# A minibinder for a mixed polar and nonpolar surface on a Fusarium protein

The binder covered a surface of strands, loops and a short helix, where a methionine-rich patch lay among aromatic side chains, exposed backbone, arginines and aspartates. This surface belonged to a Fusarium protein, possibly a single domain, annotated as "Chromosome 2, complete genome".

Target sequence: MNSIYTITIKNNSMYPRSFILFQDIPTPSNIPSRDVFTNVYQRAVGISGKDEGEALFEISSECFVVHGTSTRSDMGMITVKTSDYKPVKLGPQGSRFYLTNRQSPTTDDTFSSFHSRDLYFGVGAKDLSTGRVVPVQTYHARPGNVALVFPKVTYHTAFGNYQPGSIVDLITLGRVLTIDFTGCKACSATFILNQENMFVPDPKVQNGDITWRVVDS

The starting design was a 93-residue minibinder that met the target with a three-stranded sheet, a helix and adjoining loops.

Starting sequence: GEDDKYVQELNGNLFELDGKYKFIFQLFKDDGEEPFKEIAYEIDDDDDDDENEKKIKELYKFYKKLKRENDDFGPIPLKELKKRILKFLKELK

Every structure here was predicted, and every binding outcome was inferred from those predictions without any measurement. Each mutant carried replacements in the binder and was compared with the design it came from, the incumbent, meaning the best so far.

## The helix end and the first strand

The first mutant combined Asp18Glu with Asp71His, and predicted affinity fell sharply. In the incumbent, Asp71 sat at the end of the helix, forming a salt bridge with target Arg17, resting against target Phe159 and hydrogen bonding through its backbone to target Arg17 and Asn197. Binder Asp18, in a loop, only grazed target Arg117. The mutant could not be placed reliably, so its contacts were unknown, but removing the negative charge beside Arg17 seemed the likelier cause.

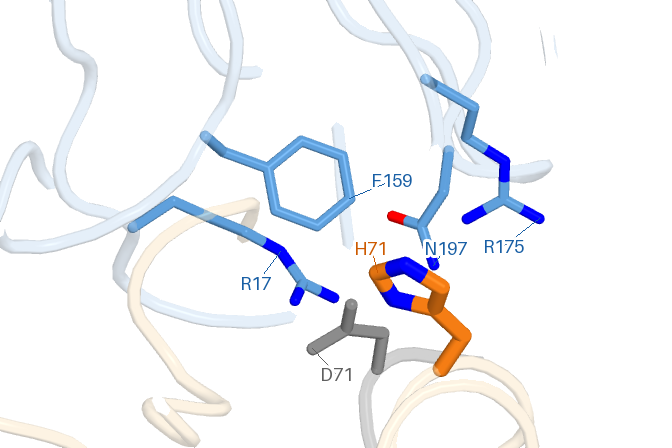
Asp71His laid onto the incumbent's pose, with the old side chain gray, the new one orange, and target Arg17, Phe159, Arg175 and Asn197 blue. Only one of the repeated predictions is pictured each time, with dashes for its possible hydrogen bonds; the text goes by what most predictions agree on, which may be fewer bonds.

Gly12Trp and Glu34Leu together also brought a large fall in predicted affinity. Binder Gly12, in the first strand, had hydrogen bonded through its backbone to target Tyr162, while the binder's loop residue Glu34 had hydrogen bonded to target Gln163. No dependable model of the new complex emerged. An indole may not have fitted where glycine let the backbone approach closely, and a leucine side chain cannot hydrogen bond, so either replacement could have been responsible.

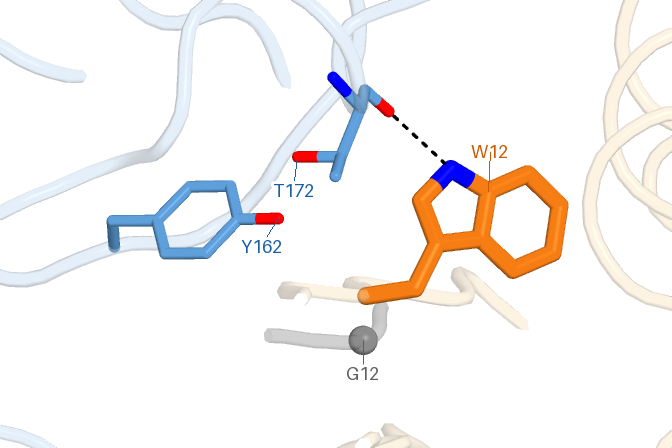
Gly12Trp beside target Tyr162 and Thr172.

With Gln8Met and Asp71Asn, predicted affinity fell. Binder position 8 brushed target Tyr15 and Pro16 both before and after. Asn71 kept the backbone hydrogen bonds and the contact with target Phe159, but its neutral amide gave up the salt bridge to target Arg17. New contacts elsewhere, including a salt bridge from binder Glu33 to target Arg43, did not make up the difference. This again suggested that the charge of Asp71 mattered, although it was never changed alone.

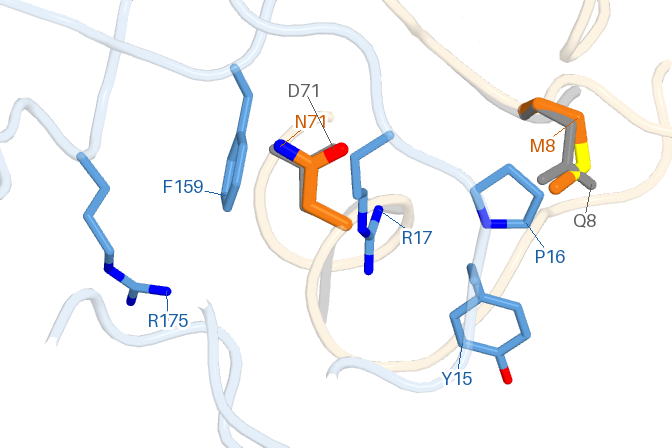
Asp71Asn and Gln8Met with target Tyr15, Pro16, Arg17, Phe159 and Arg175.

## The sheet and the methionine patch

The next mutant carried Leu17Tyr and Asp30Pro, and its predicted affinity rose. Tyr17, in the binder's first strand, lay against target Arg72 as leucine had, while Pro30 lost the steady contact that the loop aspartate had made with target Pro16. Hydrogen bonds appeared from the backbone of binder Leu14 to target Asp169, and from binder Lys64 to the backbone of target Ser217. An aromatic ring may have suited the arginine better, or proline may have stiffened the loop, but the contacts did not settle this. Both replacements were carried forward in the new incumbent.

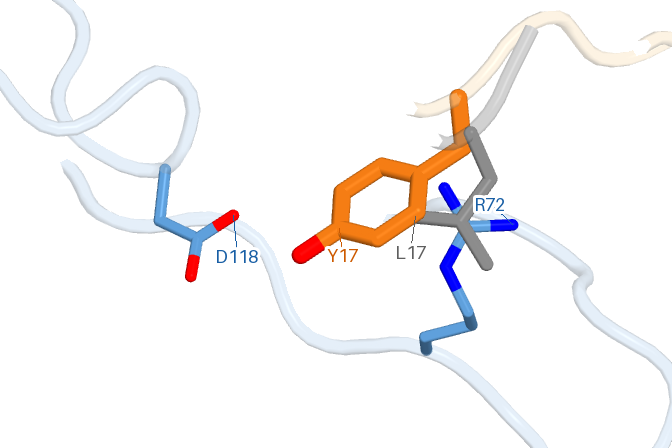
Leu17Tyr beside target Arg72 and Asp118.

Pairing Phe15Tyr with Glu38Asn made predicted affinity fall steeply. Binder Phe15 had nestled against target Gly76, Met77 and Ile78, whereas tyrosine kept only Gly76. Asn38, in the binder's third strand, still touched target Met75. Nearby, binder Asn11 and Gly12 lost their hydrogen bonds to target Asn161 and Tyr162, and binder Asn13 traded target Met77 for Asp169 and Thr172. The added hydroxyl was plausibly a poor fit for this nonpolar patch and disturbed the strand.

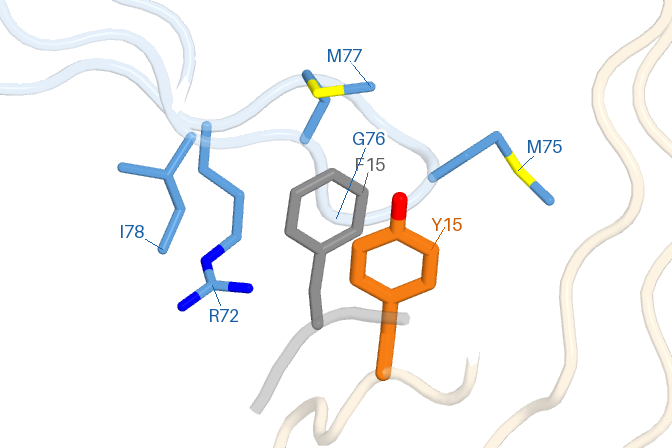
Phe15Tyr among target Arg72, Met75, Gly76, Met77 and Ile78.

Glu9Asn with Ile24His likewise produced a large fall in predicted affinity. Binder Glu9, in the first strand, had hydrogen bonded to target Ser18, its backbone and target Asn161; the shorter asparagine kept only a bond to Ser18. Binder Ile24, in the second strand, had covered target Met75, Gly76 and Met77, but histidine engaged only Met75, adding a hydrogen bond to its backbone. The backbone bonds from binder Gly12 and Leu14 also disappeared. Poorer nonpolar coverage was a reasonable explanation, though it could not be separated from the change at position 9.

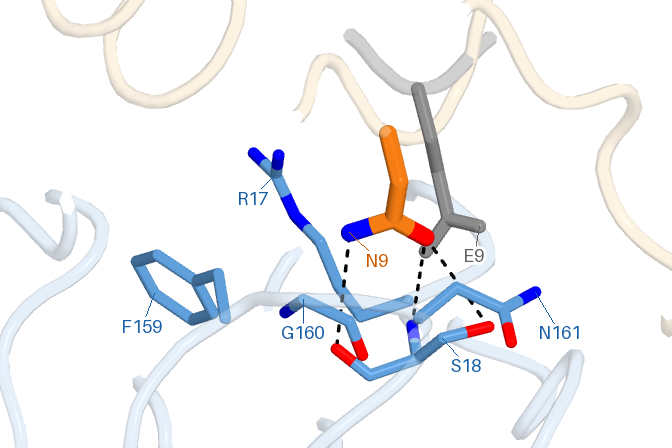
Glu9Asn near target Arg17, Ser18, Phe159, Gly160 and Asn161.

When Leu14Trp was combined with Tyr17Arg, predicted affinity fell. Binder Trp14 lacked the earlier backbone hydrogen bond to target Asp169 and only skimmed target Ile78. The new arginine held no lasting contact, perhaps because it was repelled by target Arg72, on which the tyrosine had rested. Binder Asn13 and Ile24 also lost packing against the methionine patch.

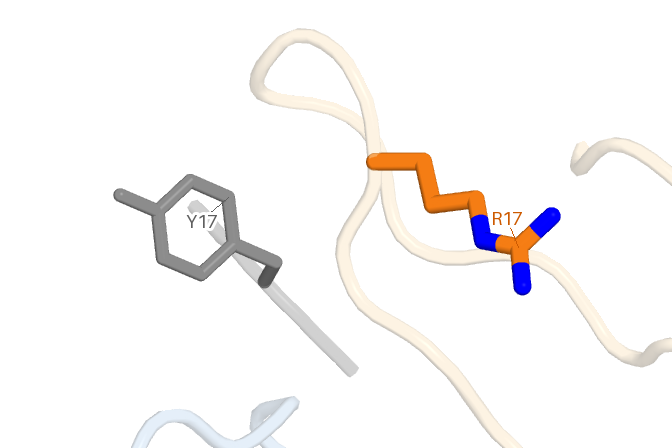
Tyr17Arg with the old binder laid onto the new pose and no target residue near enough to draw.

The mutant bearing Asn11Thr and Lys22Val also showed a fall in predicted affinity. Binder Thr11 still leaned on target Tyr162 but lost the asparagine's hydrogen bond to the backbone of target Asn161, possibly for lack of reach. Binder position 22, in the second strand, scarcely met target Met75 with either side chain. Elsewhere, the binder gained a backbone hydrogen bond with target Gly46 and lost packing against target Val45 and Phe159.

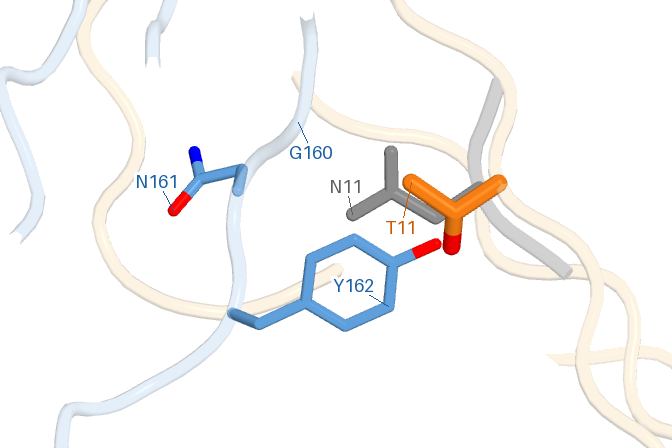
Asn11Thr beside target Gly160, Asn161 and Tyr162.

## The rim around target Tyr15 and Ser18

Ala40Glu and Gly74Ile came next, and predicted affinity fell a long way. In the incumbent, Ala40 in the third strand and Gly74 in the loop after the helix had only lightly touched target Met75 and Tyr15, respectively. Neither new residue made a stable contact, and the binder shifted, losing the contacts of its Phe15, Ile24 and Glu34 with target Met77, Met75 and Gln163, in that order. The loop may have needed glycine's backbone freedom, or a charge may have been unwelcome beside the methionines.

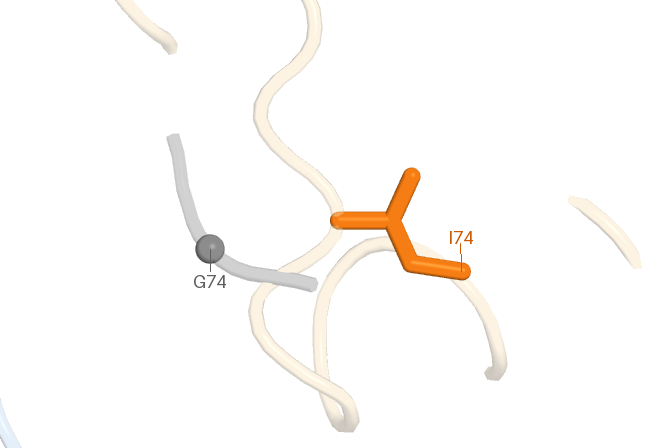
Gly74Ile with the old binder laid onto the new pose, where no target residue lay close enough to be shown.

After Glu9Arg and Glu33Ser, predicted affinity fell sharply. The incumbent's Glu9 had hydrogen bonded to target Ser18 and Asn161, and its loop residue Glu33 had touched target Val45 and bonded through its backbone to target Arg43. The mutant's position on the target was too uncertain to read contacts from. Both replacements removed negative charge near target arginines, and one added a positive charge, so electrostatics may have contributed.

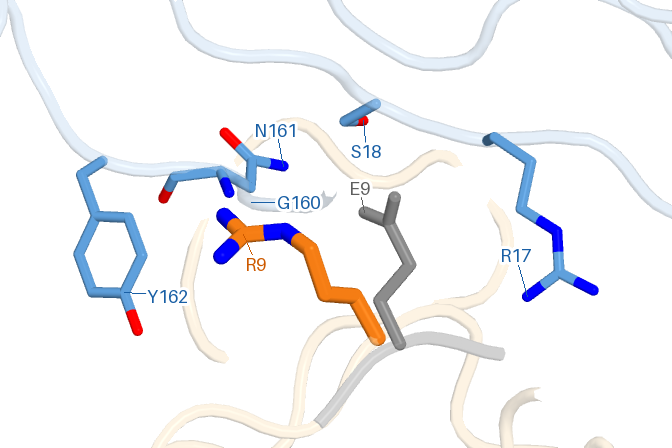
Glu9Arg laid onto the incumbent's pose, with target Arg17, Ser18, Gly160, Asn161 and Tyr162.

For Glu9Leu with Tyr63Asn, the result was another large fall in predicted affinity. Leucine could not supply the glutamate's hydrogen bonds, and asparagine removed the ring that the binder's helix had set against target Thr172. Asparagine is also a weaker helix former. With no trustworthy placement of the mutant, the loss could not be assigned to either replacement.

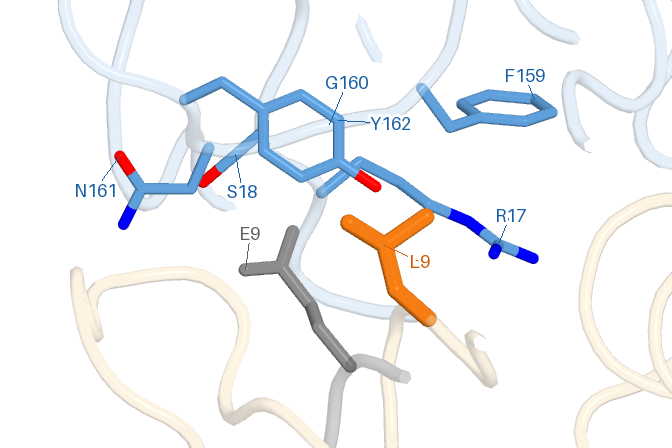
Glu9Leu near target Arg17, Ser18 and the stretch from Phe159 to Tyr162.

## The surface from target Ile167 to Thr172

Phe15Leu was paired with Tyr60Arg, and predicted affinity rose. Binder Leu15 kept target Met77 and Ile78 and exchanged Gly76 for Ile167, so its partners remained nonpolar. On the binder's helix, Tyr60 had hydrogen bonded to target Asp169 and lain against Asp169, Ile171 and Thr172; Arg60 formed a salt bridge with Asp169 and still touched Ile171. Binder Asn11 and Asn13 gained contacts, while Leu14 lost its backbone bond and Asp71 left target Phe159. Better nonpolar fit, the new charge pair or both could have explained the gain. Both replacements were kept, and this mutant became the incumbent.

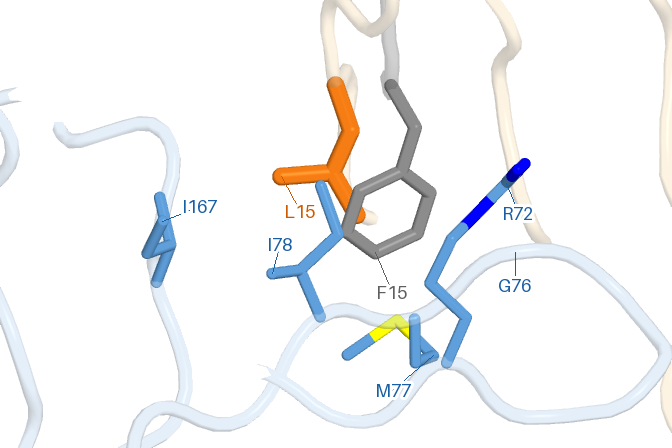
Phe15Leu among target Arg72, Gly76, Met77, Ile78 and Ile167.

With Gln8Asp and Tyr63Phe, predicted affinity fell. Binder Gln8 had made no steady contact, and aspartate only grazed target Pro16 and Arg17. Binder Phe63 rested on target Thr172 just as tyrosine had, so the replaced residues' own contacts did not explain the result. Binder Asn11 and Asn13 lost their recently gained packing against target Asn161 and Tyr162, which hinted at an indirect effect.

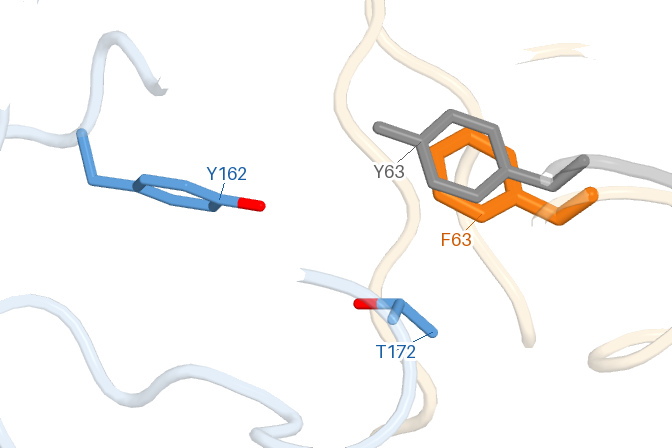
Tyr63Phe beside target Tyr162 and Thr172.

## The first strand opposite target Ser18

Glu9Ile and Phe73Asn left predicted affinity about level. Binder Ile9 gave up the hydrogen bonds to target Ser18 and only brushed Ser18 and Asn161. The binder's loop position 73 went from no steady contact to a faint one with target Tyr15. Unless the two replacements offset each other, the glutamate's hydrogen bonds were dispensable in this design. The incumbent stayed.

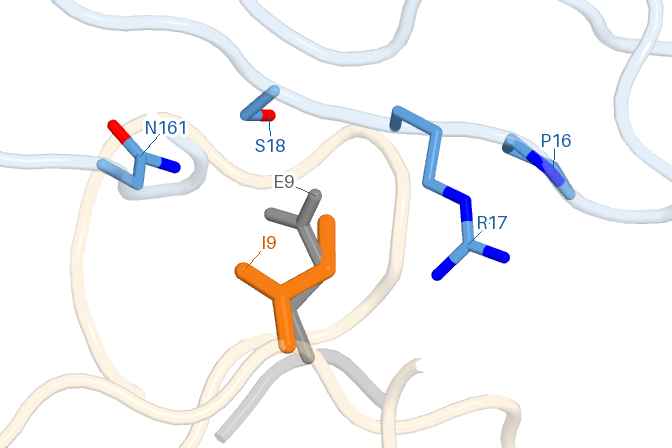
Glu9Ile near target Pro16, Arg17, Ser18 and Asn161.

When Glu9Ile was instead joined by Asp50Glu, predicted affinity again held roughly steady. Isoleucine now lay against target Arg17 and Ser18, while binder position 50, in the helix, had no lasting contact in either form. Binder Tyr17 lost contacts with target Arg117 and Asp118 at no evident net cost. The earlier falls involving position 9 may therefore have come from the accompanying replacements, the particular side chains or the older background, more than from losing glutamate itself. Neither replacement was kept.

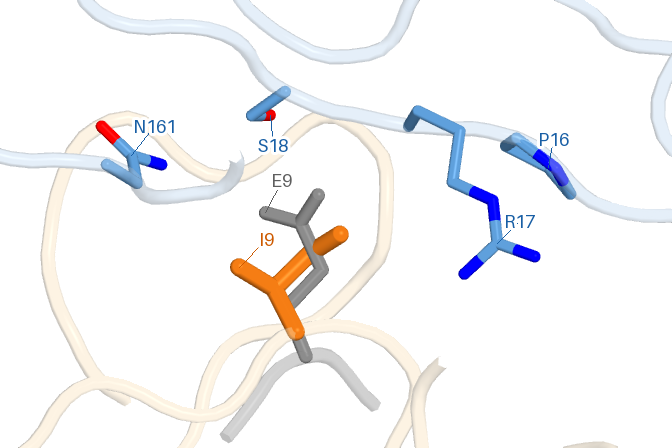
Glu9Ile in this mutant, with target Pro16, Arg17, Ser18 and Asn161.

## The whole interface

The best design carried Phe15Leu, Leu17Tyr, Asp30Pro and Tyr60Arg. Its predicted affinity stood far above that of the starting design, and its interface was modelled with confidence.

Final sequence: GEDDKYVQELNGNLLEYDGKYKFIFQLFKPDGEEPFKEIAYEIDDDDDDDENEKKIKELRKFYKKLKRENDDFGPIPLKELKKRILKFLKELK

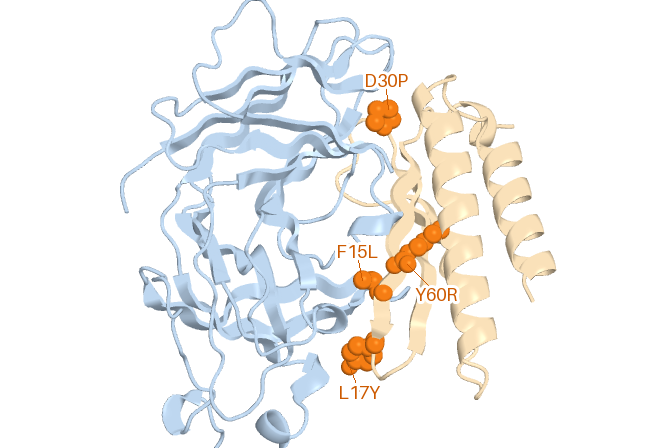
The final complex, with the target pale blue, the binder pale orange and the side chains that differed from the start as orange spheres.

Because replacements always came in pairs, preferences at single positions remained inferences. On the binder's sheet, the predictions favored nonpolar Leu15 and Ile24 over the target's Met75 to Ile78 patch, and aromatic Tyr17 against target Arg72. They also favored keeping binder Asn11, Gly12 and Asn13, whose amides and backbone hydrogen bonded along the target from Asn161 to Thr172. On the binder's helix, they favored Tyr63 against target Thr172, together with complementary charges: Arg60 opposite target Asp169 and Asp71 opposite target Arg17. Binder Arg68 and Asp72 formed salt bridges with target Asp216 and Arg175 but were never varied. Proline was accepted at binder position 30, and position 9 tolerated isoleucine.

The predictions disfavored mutants that put polar groups at binder positions 15 or 24, bulk in place of Gly12 or Gly74, arginine at positions 9 or 17 near the target's own arginines, or a residue without negative charge at position 71.